Scientist: The target is peroxiredoxin OsmC: MAADKRASVHWEGAGKTGKGQISTETGALKDHPYGFKSRFEDDRTGTNPEEILGAAHAGCLTMALAFALEGAGFTATRIDTTAAVRLAKDGPGFKIDRIQLQLEAVVPGIDEAKFQELAAGAKAGCPLSKALASVPEITLEATLKT

The starting antibody Fv is: VH: DVQLQESGPSLVKPSQTLSLTCSVTGDSISRERWSWIRKFPGNRLEYMGYVNYKGKTRYNPSLKSRISITRDTSKNQYYLDLNSVTTEDTATYYCANSLQQYWGQGTLVTVSA VL: DIVLTQSPATLSVTPGNSVSLSCRASQSIARELHWYQQKSHESPRLLIKYASRLLSGIPSRFSGSGSGTDFTLSINSVETEDFGMYFCQQVYLPISTFGGGTKLEIK

Modelled complex:
Amino acid sequence: MAADKRASVHWEGAGKTGKGQISTETGALKDHPYGFKSRFEDDRTGTNPEEILGAAHAGCLTMALAFALEGAGFTATRIDTTAAVRLAKDGPGFKIDRIQLQLEAVVPGIDEAKFQELAAGAKAGCPLSKALASVPEITLEATLKT
Amino acid sequence: DVQLQESGPSLVKPSQTLSLTCSVTGDSISRERWSWIRKFPGNRLEYMGYVNYKGKTRYNPSLKSRISITRDTSKNQYYLDLNSVTTEDTATYYCANSLQQYWGQGTLVTVSA
Amino acid sequence: DIVLTQSPATLSVTPGNSVSLSCRASQSIARELHWYQQKSHESPRLLIKYASRLLSGIPSRFSGSGSGTDFTLSINSVETEDFGMYFCQQVYLPISTFGGGTKLEIK
């Protein structure tokens, strides 16, 4: 049974000088500020669409890897994942042209070749990777830690 | 506009080390993955390995411990060392960026006594 | 290693006709496959990435399709500039592999 997951935004004012607030249904974000400066400049007190997308993609990949490992008979002690989402100029506008995913995992009993196979499958198969298929470059650096 | 150029010797004797340099202009090598690829006589391409934006390397297992890829971010160059070469290492060597959208012109290296 | 098998090895065609080149992978690689053209004494030229995404500047007569293990490069109405070698590359694993190539030549 499919169910929606919801987020909302409130915005006041003009594009460059206005103020936005973003919320998620579960309260992971609660009227969290965002705006022009936190997206395009050095304001670190607000969020931005790119880091939220990065969090979603990293989370999706991590779960996909955890399930792939379990299906192969392994359980990760730890998986740590990061995503870097690049917003670049595209003519008069912008596009997300690159997502760099990195993960490190501790997985007792697995060898490097099997780990890389499962990580590649998780990257290709996770729903966020499929939804973001139009992004020109999505890469994964997966590291098996001892 | 990114440009890559290979440089190094065109003739190497068996058992020696083949050393090549890739000079990159138009982008910083610290921001992306950088690769070496070779093409054998008979049109077979082999991906040799890469160095990524954090300096981590991965190598084709067929080259085992013979290969080393390094970089010098201050010169915007990265390097290939291939040890203990044989005549079977005769190939055209290319450097390329992570998407292999930009390639160097390639340099033919002949391994011959 | 993931083996890519390209067929045919050589394809002779009269300009104006259409062709399809095959690349088969020894295991599923999802859509993680690139296509290259290489003419004599030139570097490879990336045509298509991720099975079907045509690079900017590549003529629209080129197209790619497939997923999993079977992939096709199609050239609609071949032009004389299209003759040369064509390679597929899997980018699924960190260390990629290339197919053996298809030579497209004038009939």
């Amino acid at each position: 049974m499919a169910a929606d997951k919801r987020a909302s935004v409130h915005w006041e004012g003009a594009g460059k000088t206005g103020k936005g607030q973003i919320s998620t249904e579960t309260g992971a974000l609660k009227d969290h500020p965002y705006g022009f400066k936190s997206r395009f400049e050095d304001d670190r007190t607000g969020t931005n669409p790119e880091e939220i997308l990065g969090a979603a993609h990293a989370g999706c990949l991590t779960m996909a890897l955890a399930f792939a490992l379990e299906g192969a008979g392994f359980t990760a002690t730890r998986i740590d994942t990061t995503a870097a989402v690049r917003l670049a100029k595209d003519g008069p506008g912008f596009k997300i042209d690159r997502i760099q995913l990195q993960l490190e995992a501790v997985v007792p009993g697995i060898d490097e070749a099997k780990f890389q196979e499962l990580a590649a499958g998780a990257k290709a198969g996770c729903p966020l990777s499929k939804a973001l298929a139009s992004v020109p470059e999505i890469t994964l650096e997966a590291t098996l830690k001892t | 506009d990114v440009q890559l150029q290979e440089s190094g010797p065109s003739l190497v004797k068996p058992s020696q080390t083949l050393s090549l340099t890739c000079s990159v202009t138009g982008d910083s090598i610290s921001r992306e993955r950088w690769s070496w690829i070779r093409k054998f006589p008979g049109n077979r391409l082999e991906y040799m390995g890469y160095v990524n934006y954090k300096g981590k390397t991965r190598y084709n297992p067929s080259l085992k411990s013979r290969i080393s890829i390094t970089r010098d971010t201050s010169k915007n160059q990265y390097y290939l060392d291939l040890n203990s070469v044989t005549t079977e290492d005769t190939a055209t060597y290319y450097c390329a960026n992570s998407l292999q959208q930009y390639w160097g012109q390639g340099t033919l290296v002949t391994v011959s006594a | 290693d993931i083996v890519l098998t390209q067929s045919p090895a050589t394809l002779s065609v009269t300009p104006g006709n259409s062709v399809s080149l095959s690349c088969r992978a020894s295991q599923s690689i999802a859509r993680e496959l690139h296509w290259y053209q290489q003419k004599s004494h030139e570097s490879p030229r990336l045509l298509i990435k991720y099975a079907s995404r045509l690079l900017s500047g590549i003529p629209s007569r080129f197209s790619g399709s497939g997923s999993g293990t079977d992939f096709t490069l199609s050239i609609n109405s071949v032009e004389t500039e299209d003759f040369g070698m064509y390679f597929c590359q899997q980018v699924y694993l960190p260390i990629s592999t290339f197919g053996g190539g298809t030579k497209l030549e004038i009939k």

Every structure and binding outcome here comes from prediction, and nothing is measured.

Numbering each chain sequentially, what happens with lysine in place of heavy-chain Asn52, in CDR-H2?

Colleague: This candidate is a much poorer predicted binder. Asn52 rests against target Glu141, and with lysine no reliable complex emerges. Despite its complementary charge, lysine may be too long for the space.

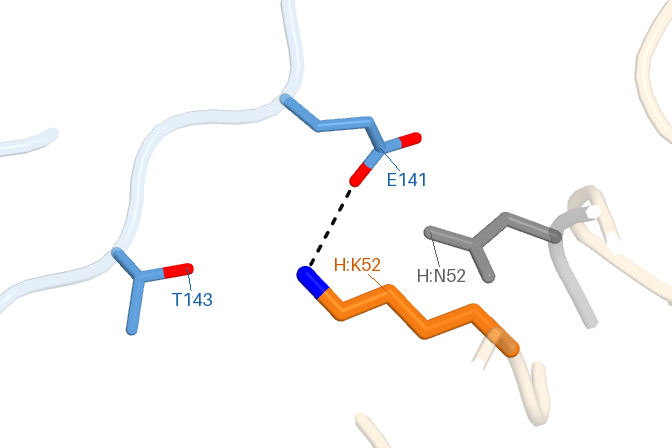
Lysine (orange) in place of heavy-chain Asn52 (gray), with target Glu141 and Thr143 (blue). The close-ups each come from a single predicted structure, whose polar contacts are dashed; only those that persist from model to model count as bonds in the text.

Scientist: And glycine in place of heavy-chain Arg58, with glutamate in place of light-chain Tyr50?

Colleague: The modelled interaction gets far weaker. Arg58, in CDR-H2, forms salt bridges with target Glu112 and Glu141 and hydrogen-bonds to the Ala142 backbone, while Tyr50, in CDR-L2, only grazes the target. Losing the arginine is a plausible cause, but the new pose is uncertain and neither mutation is isolated.

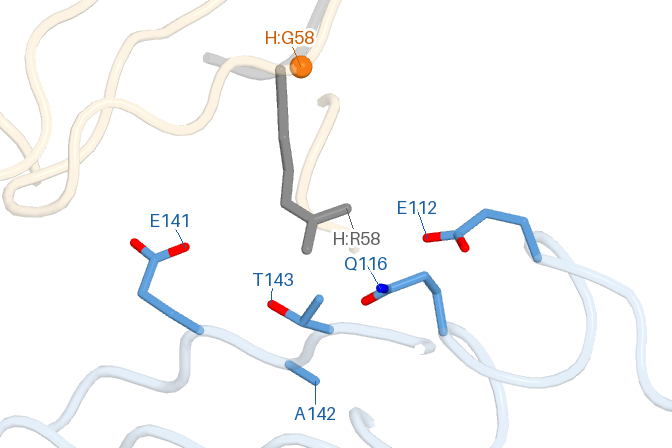
Glycine in place of heavy-chain Arg58, with target Glu112, Glu141 and Ala142.

Scientist: What about serine in place of heavy-chain Arg31 and threonine in place of light-chain Val91?

Colleague: That is a better predicted binder, and it becomes the incumbent. In CDR-H1, the backbone at position 31 keeps its hydrogen bond to target Arg98 and adds one to Gln100. Position 91, in CDR-L3, makes no lasting contact either way, though light-chain Leu93 now meets target Glu117. Removing a positive charge near Arg98 may help, but the credit belongs to the pair.

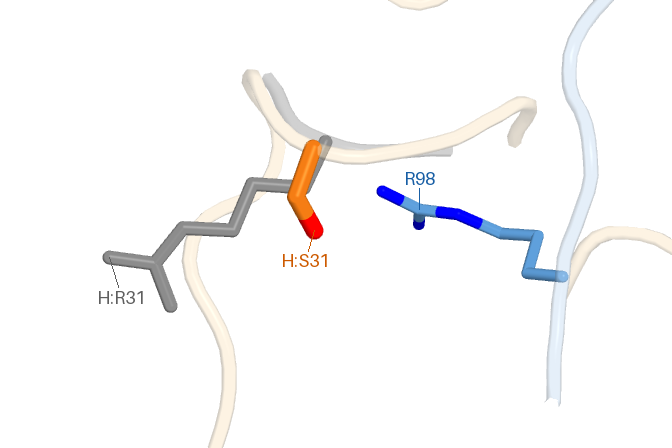
Serine in place of heavy-chain Arg31, with target Arg98.

Scientist: Suppose we put arginine in place of both heavy-chain Tyr50 and light-chain Tyr92, and leucine in place of light-chain Pro94?

Colleague: Together they are predicted to be severely damaging. Tyr50 hydrogen-bonds to target Glu141. In CDR-L3, Tyr92 lies against target Ala120 and bonds to the Gly121 backbone, while Pro94 touches Gln116 on the same helix. The replacements may spoil these close fits, but there is no dependable pose to inspect.

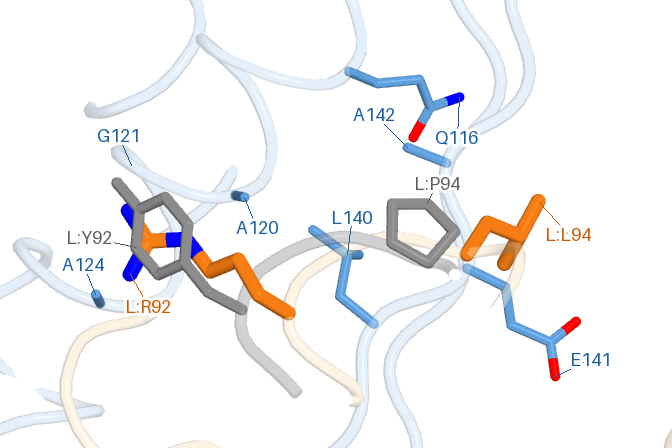
Arginine and leucine in place of light-chain Tyr92 and Pro94, with target Gln116, Ala120 and Gly121.

Scientist: How does lysine fare in place of light-chain Arg53, in CDR-L2?

Colleague: It is predicted to be tolerated, with no real change, so the incumbent stays. Lysine still contacts target Ser134 but loses arginine's hydrogen bonds to the Ala133 and Ser134 backbones. Light-chain Tyr50 gains packing against target Pro136 and Glu137, which may compensate.

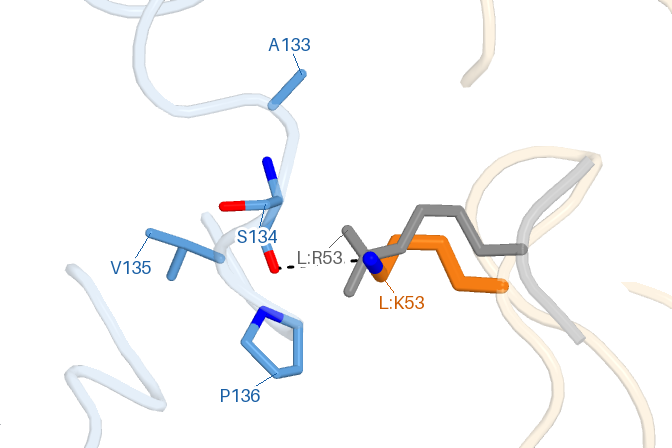
Lysine in place of light-chain Arg53, with target Ala133 through Pro136.

Scientist: And phenylalanine in place of light-chain Arg31, with histidine in place of light-chain Tyr50?

Colleague: The modelled interaction gets weaker. Neither residue at position 31 holds a steady contact. Tyr50 hydrogen-bonds to the backbone of target Ile138 in the incumbent, whereas histidine only brushes the neighbouring loop, perhaps lacking the reach. Light-chain Arg53 also loses its bond to target Ala133.

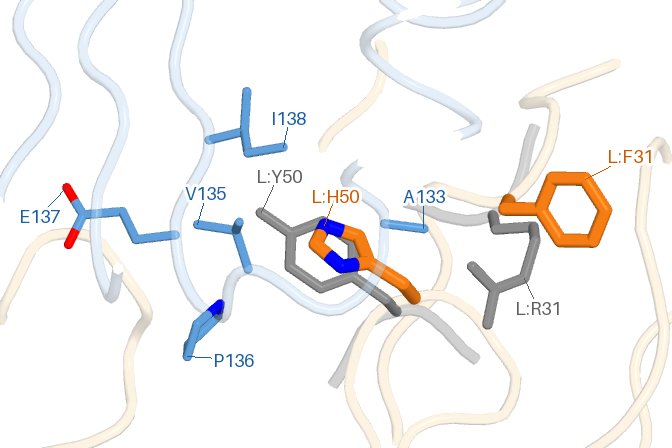
Phenylalanine and histidine in place of light-chain Arg31 and Tyr50, with target Ala133, Pro136 and Ile138.

Scientist: What does alanine do in place of light-chain Tyr92?

Colleague: It gives a far poorer predicted binder, with no convincing placement on the target. Alanine has neither the ring that covers target Ala120 nor the hydroxyl for bonding to Gly121. Those small residues probably leave a flat patch of helix that suits an aromatic side chain.

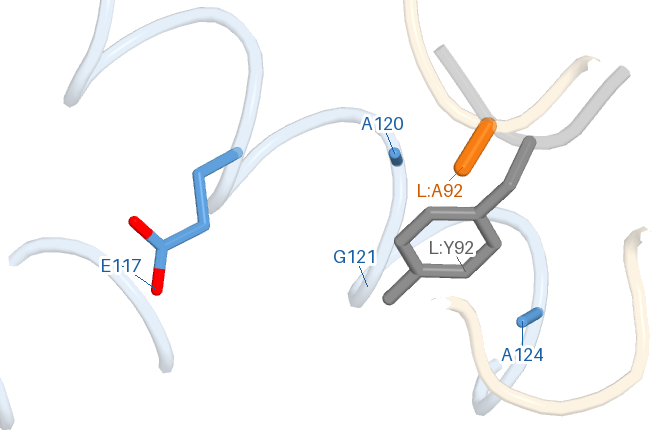
Alanine in place of light-chain Tyr92, with target Ala120 and Gly121.

Scientist: Consider three light-chain mutations: isoleucine in place of Glu32, lysine in place of Arg53 and valine in place of Tyr92.

Colleague: The modelled interaction weakens sharply, leaving the pose unresolved. Isoleucine cannot reproduce the salt bridge from Glu32, in CDR-L1, to target Lys123, and valine lacks tyrosine's ring and hydroxyl. Since the lysine is tolerated alone, suspicion falls on the other two.

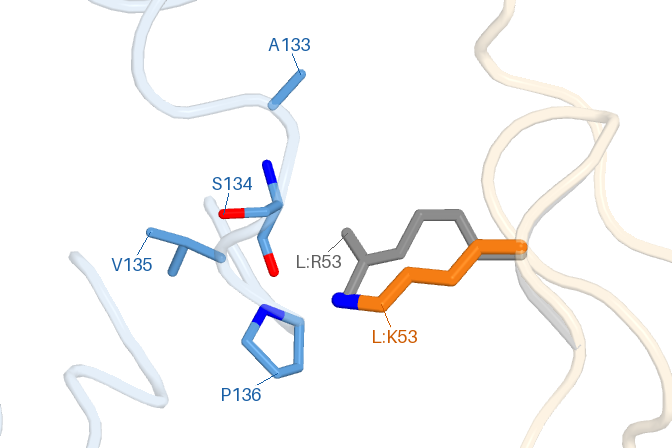
Lysine in place of light-chain Arg53, laid onto the incumbent's pose, with target Ala133 through Pro136.

Scientist: What about isoleucine in place of heavy-chain Arg58 and threonine in place of light-chain Tyr92?

Colleague: This pair is predicted to be very damaging, and no trustworthy complex forms. Isoleucine cannot pair with target Glu112, and threonine is probably too short to span target Ala120 and Gly121. Either loss might suffice.

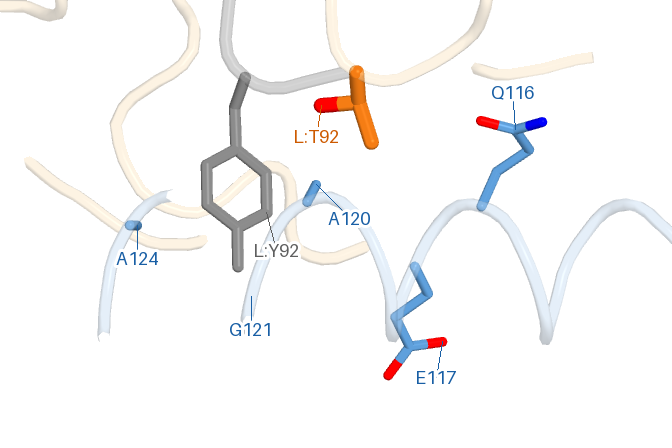
Threonine in place of light-chain Tyr92, with target Ala120 and Gly121.

Scientist: Take aspartate in place of heavy-chain Arg33, histidine in place of heavy-chain Tyr53 and methionine in place of light-chain Leu93.

Colleague: The result is a much poorer predicted binder. Arg33, in CDR-H1, pairs with target Glu141 and bonds to the Leu140 backbone. Aspartate does neither and brings negative charge toward an acidic strand. It is the likeliest culprit, since histidine keeps its contact with target Gln100 and adds a bond to Gln102, while methionine touches target Gln116 as well as Glu117.

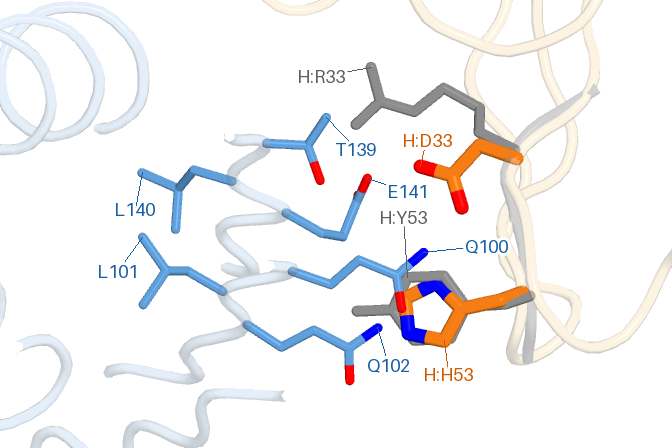
Aspartate and histidine in place of heavy-chain Arg33 and Tyr53, with target Gln100, Gln102, Leu140 and Glu141.

Scientist: And tryptophan in place of heavy-chain Ser31?

Colleague: That makes a poorer predicted binder. The backbone hydrogen bonds to target Arg98 and Gln100 persist, so the contacts don't explain the decline.

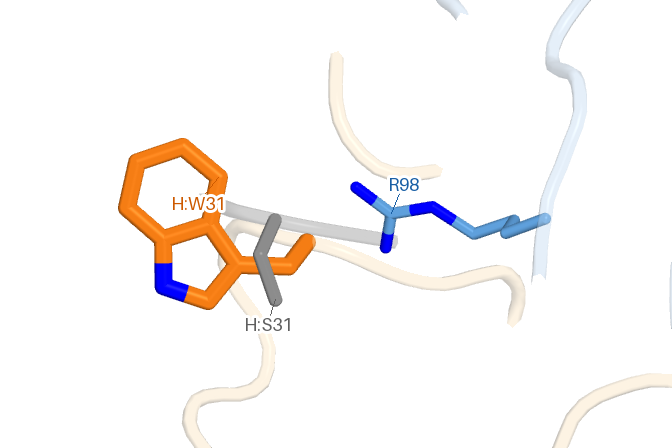
Tryptophan in place of heavy-chain Ser31, with target Arg98.

Scientist: How about leucine in place of light-chain Glu32 and isoleucine in place of light-chain Arg53?

Colleague: The modelled interaction becomes much weaker, with no settled pose. These nonpolar side chains cannot supply the salt bridge to target Lys123 or the bonds to Ala133 and Ser134. Lysine at position 53 loses those bonds harmlessly, which points toward Glu32, although branched isoleucine could also fit badly.

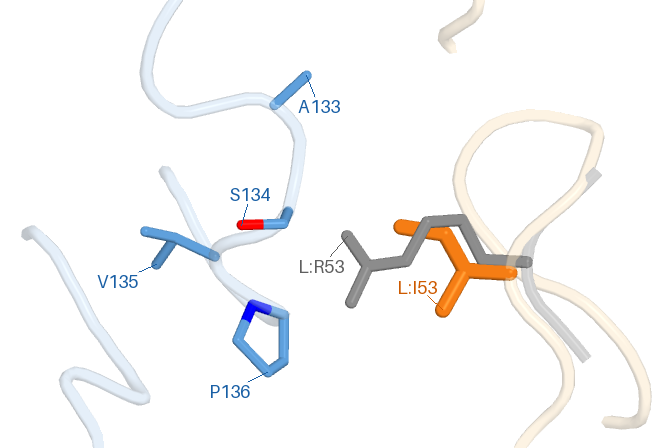
Isoleucine in place of light-chain Arg53, with target Ala133 through Pro136.

Scientist: And methionine in place of light-chain Arg53?

Colleague: This mutation is predicted to be advantageous and joins the incumbent. Methionine gives up the bonds to the target backbone but lies against both Ser134 and Pro136, and light-chain Tyr50 gains contact with target Glu137. A flexible, nonpolar chain plausibly suits the proline ring better than a charged one.

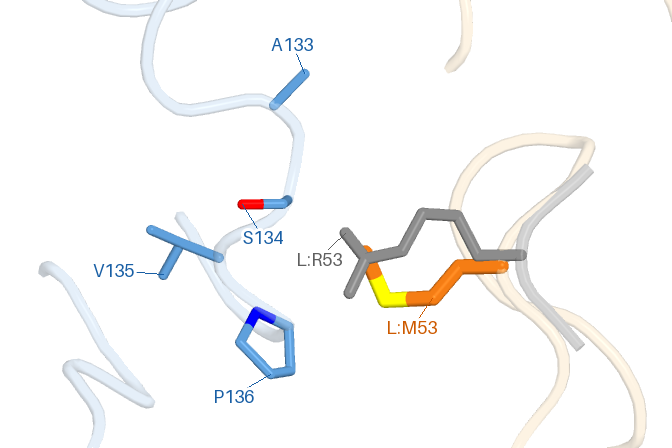
Methionine in place of light-chain Arg53, with target Ala133 through Pro136.

Scientist: What of glutamine in place of heavy-chain Glu32, aspartate in place of heavy-chain Ser98 and arginine in place of light-chain Lys49?

Colleague: The modelled interaction gets stronger, and all three carry forward. Glutamine removes a negative charge near target Glu137. Arg49, in the framework, keeps lysine's bond to the target Pro136 backbone and adds a salt bridge to Glu137. In CDR-H3, Asp98 loses serine's bond to Glu137 and only skims target Thr139, which neighbouring Leu99 now contacts. Better charge matching around Glu137 is a reasonable explanation, though no mutation is tested alone.

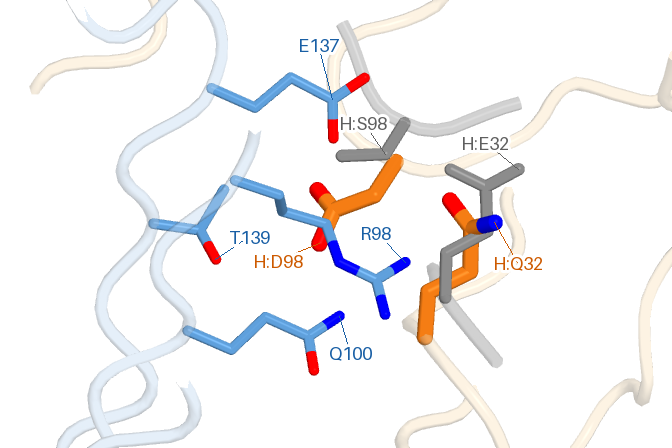
Glutamine and aspartate in place of heavy-chain Glu32 and Ser98, with target Arg98, Gln100, Glu137 and Thr139.

Scientist: Consider three heavy-chain mutations: serine in place of Gln32, leucine in place of Tyr53 and tyrosine in place of Arg58.

Colleague: They are predicted to be highly damaging, so the incumbent stands. Position 32 makes little contact either way. Leucine loses Tyr53's packing against target Gln100, Gln102 and Glu141, and Tyr58 loses arginine's links to target Glu112 and Ala142. Heavy-chain Asn52 also drops its bond to Glu141, so the harm seems to centre on CDR-H2.

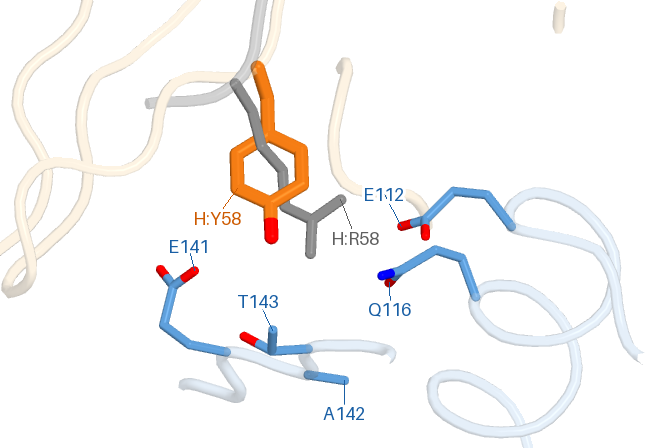
Tyrosine in place of heavy-chain Arg58, with target Glu112, Glu141 and Ala142.

Scientist: Which candidate is best overall?

Colleague: The incumbent, carrying heavy-chain Ser31, Gln32 and Asp98 with light-chain Arg49, Met53 and Thr91, is a far better predicted binder than the start. Its sequence is: VH: DVQLQESGPSLVKPSQTLSLTCSVTGDSISSQRWSWIRKFPGNRLEYMGYVNYKGKTRYNPSLKSRISITRDTSKNQYYLDLNSVTTEDTATYYCANDLQQYWGQGTLVTVSA VL: DIVLTQSPATLSVTPGNSVSLSCRASQSIARELHWYQQKSHESPRLLIRYASMLLSGIPSRFSGSGSGTDFTLSINSVETEDFGMYFCQQTYLPISTFGGGTKLEIK

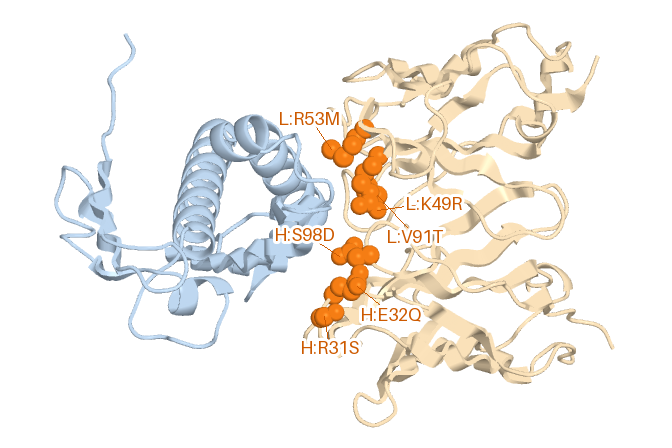
The final complex, with the target pale blue, the binder pale orange and the mutated side chains as orange spheres.

Scientist: So what does this target want from a binder?

Colleague: The predictions favor arginines facing its glutamates: heavy-chain Arg33 at Glu141, heavy-chain Arg58 at Glu112 and light-chain Arg49 at Glu137. They also favor an acidic light-chain Glu32 opposite target Lys123, and tyrosines along the target's strands, at heavy-chain 50 and 53 and light-chain 50. That evidence comes from combined mutations.

Single mutations speak more directly, favoring tyrosine at light-chain 92 against the helix, flexible nonpolar methionine at light-chain 53 against the loop, and compact polar residues at heavy-chain 31 and 52. The predictions argue against adding bulk at those last two positions, trimming the contacting tyrosines, or placing negative charge close to target Glu137 or Glu141.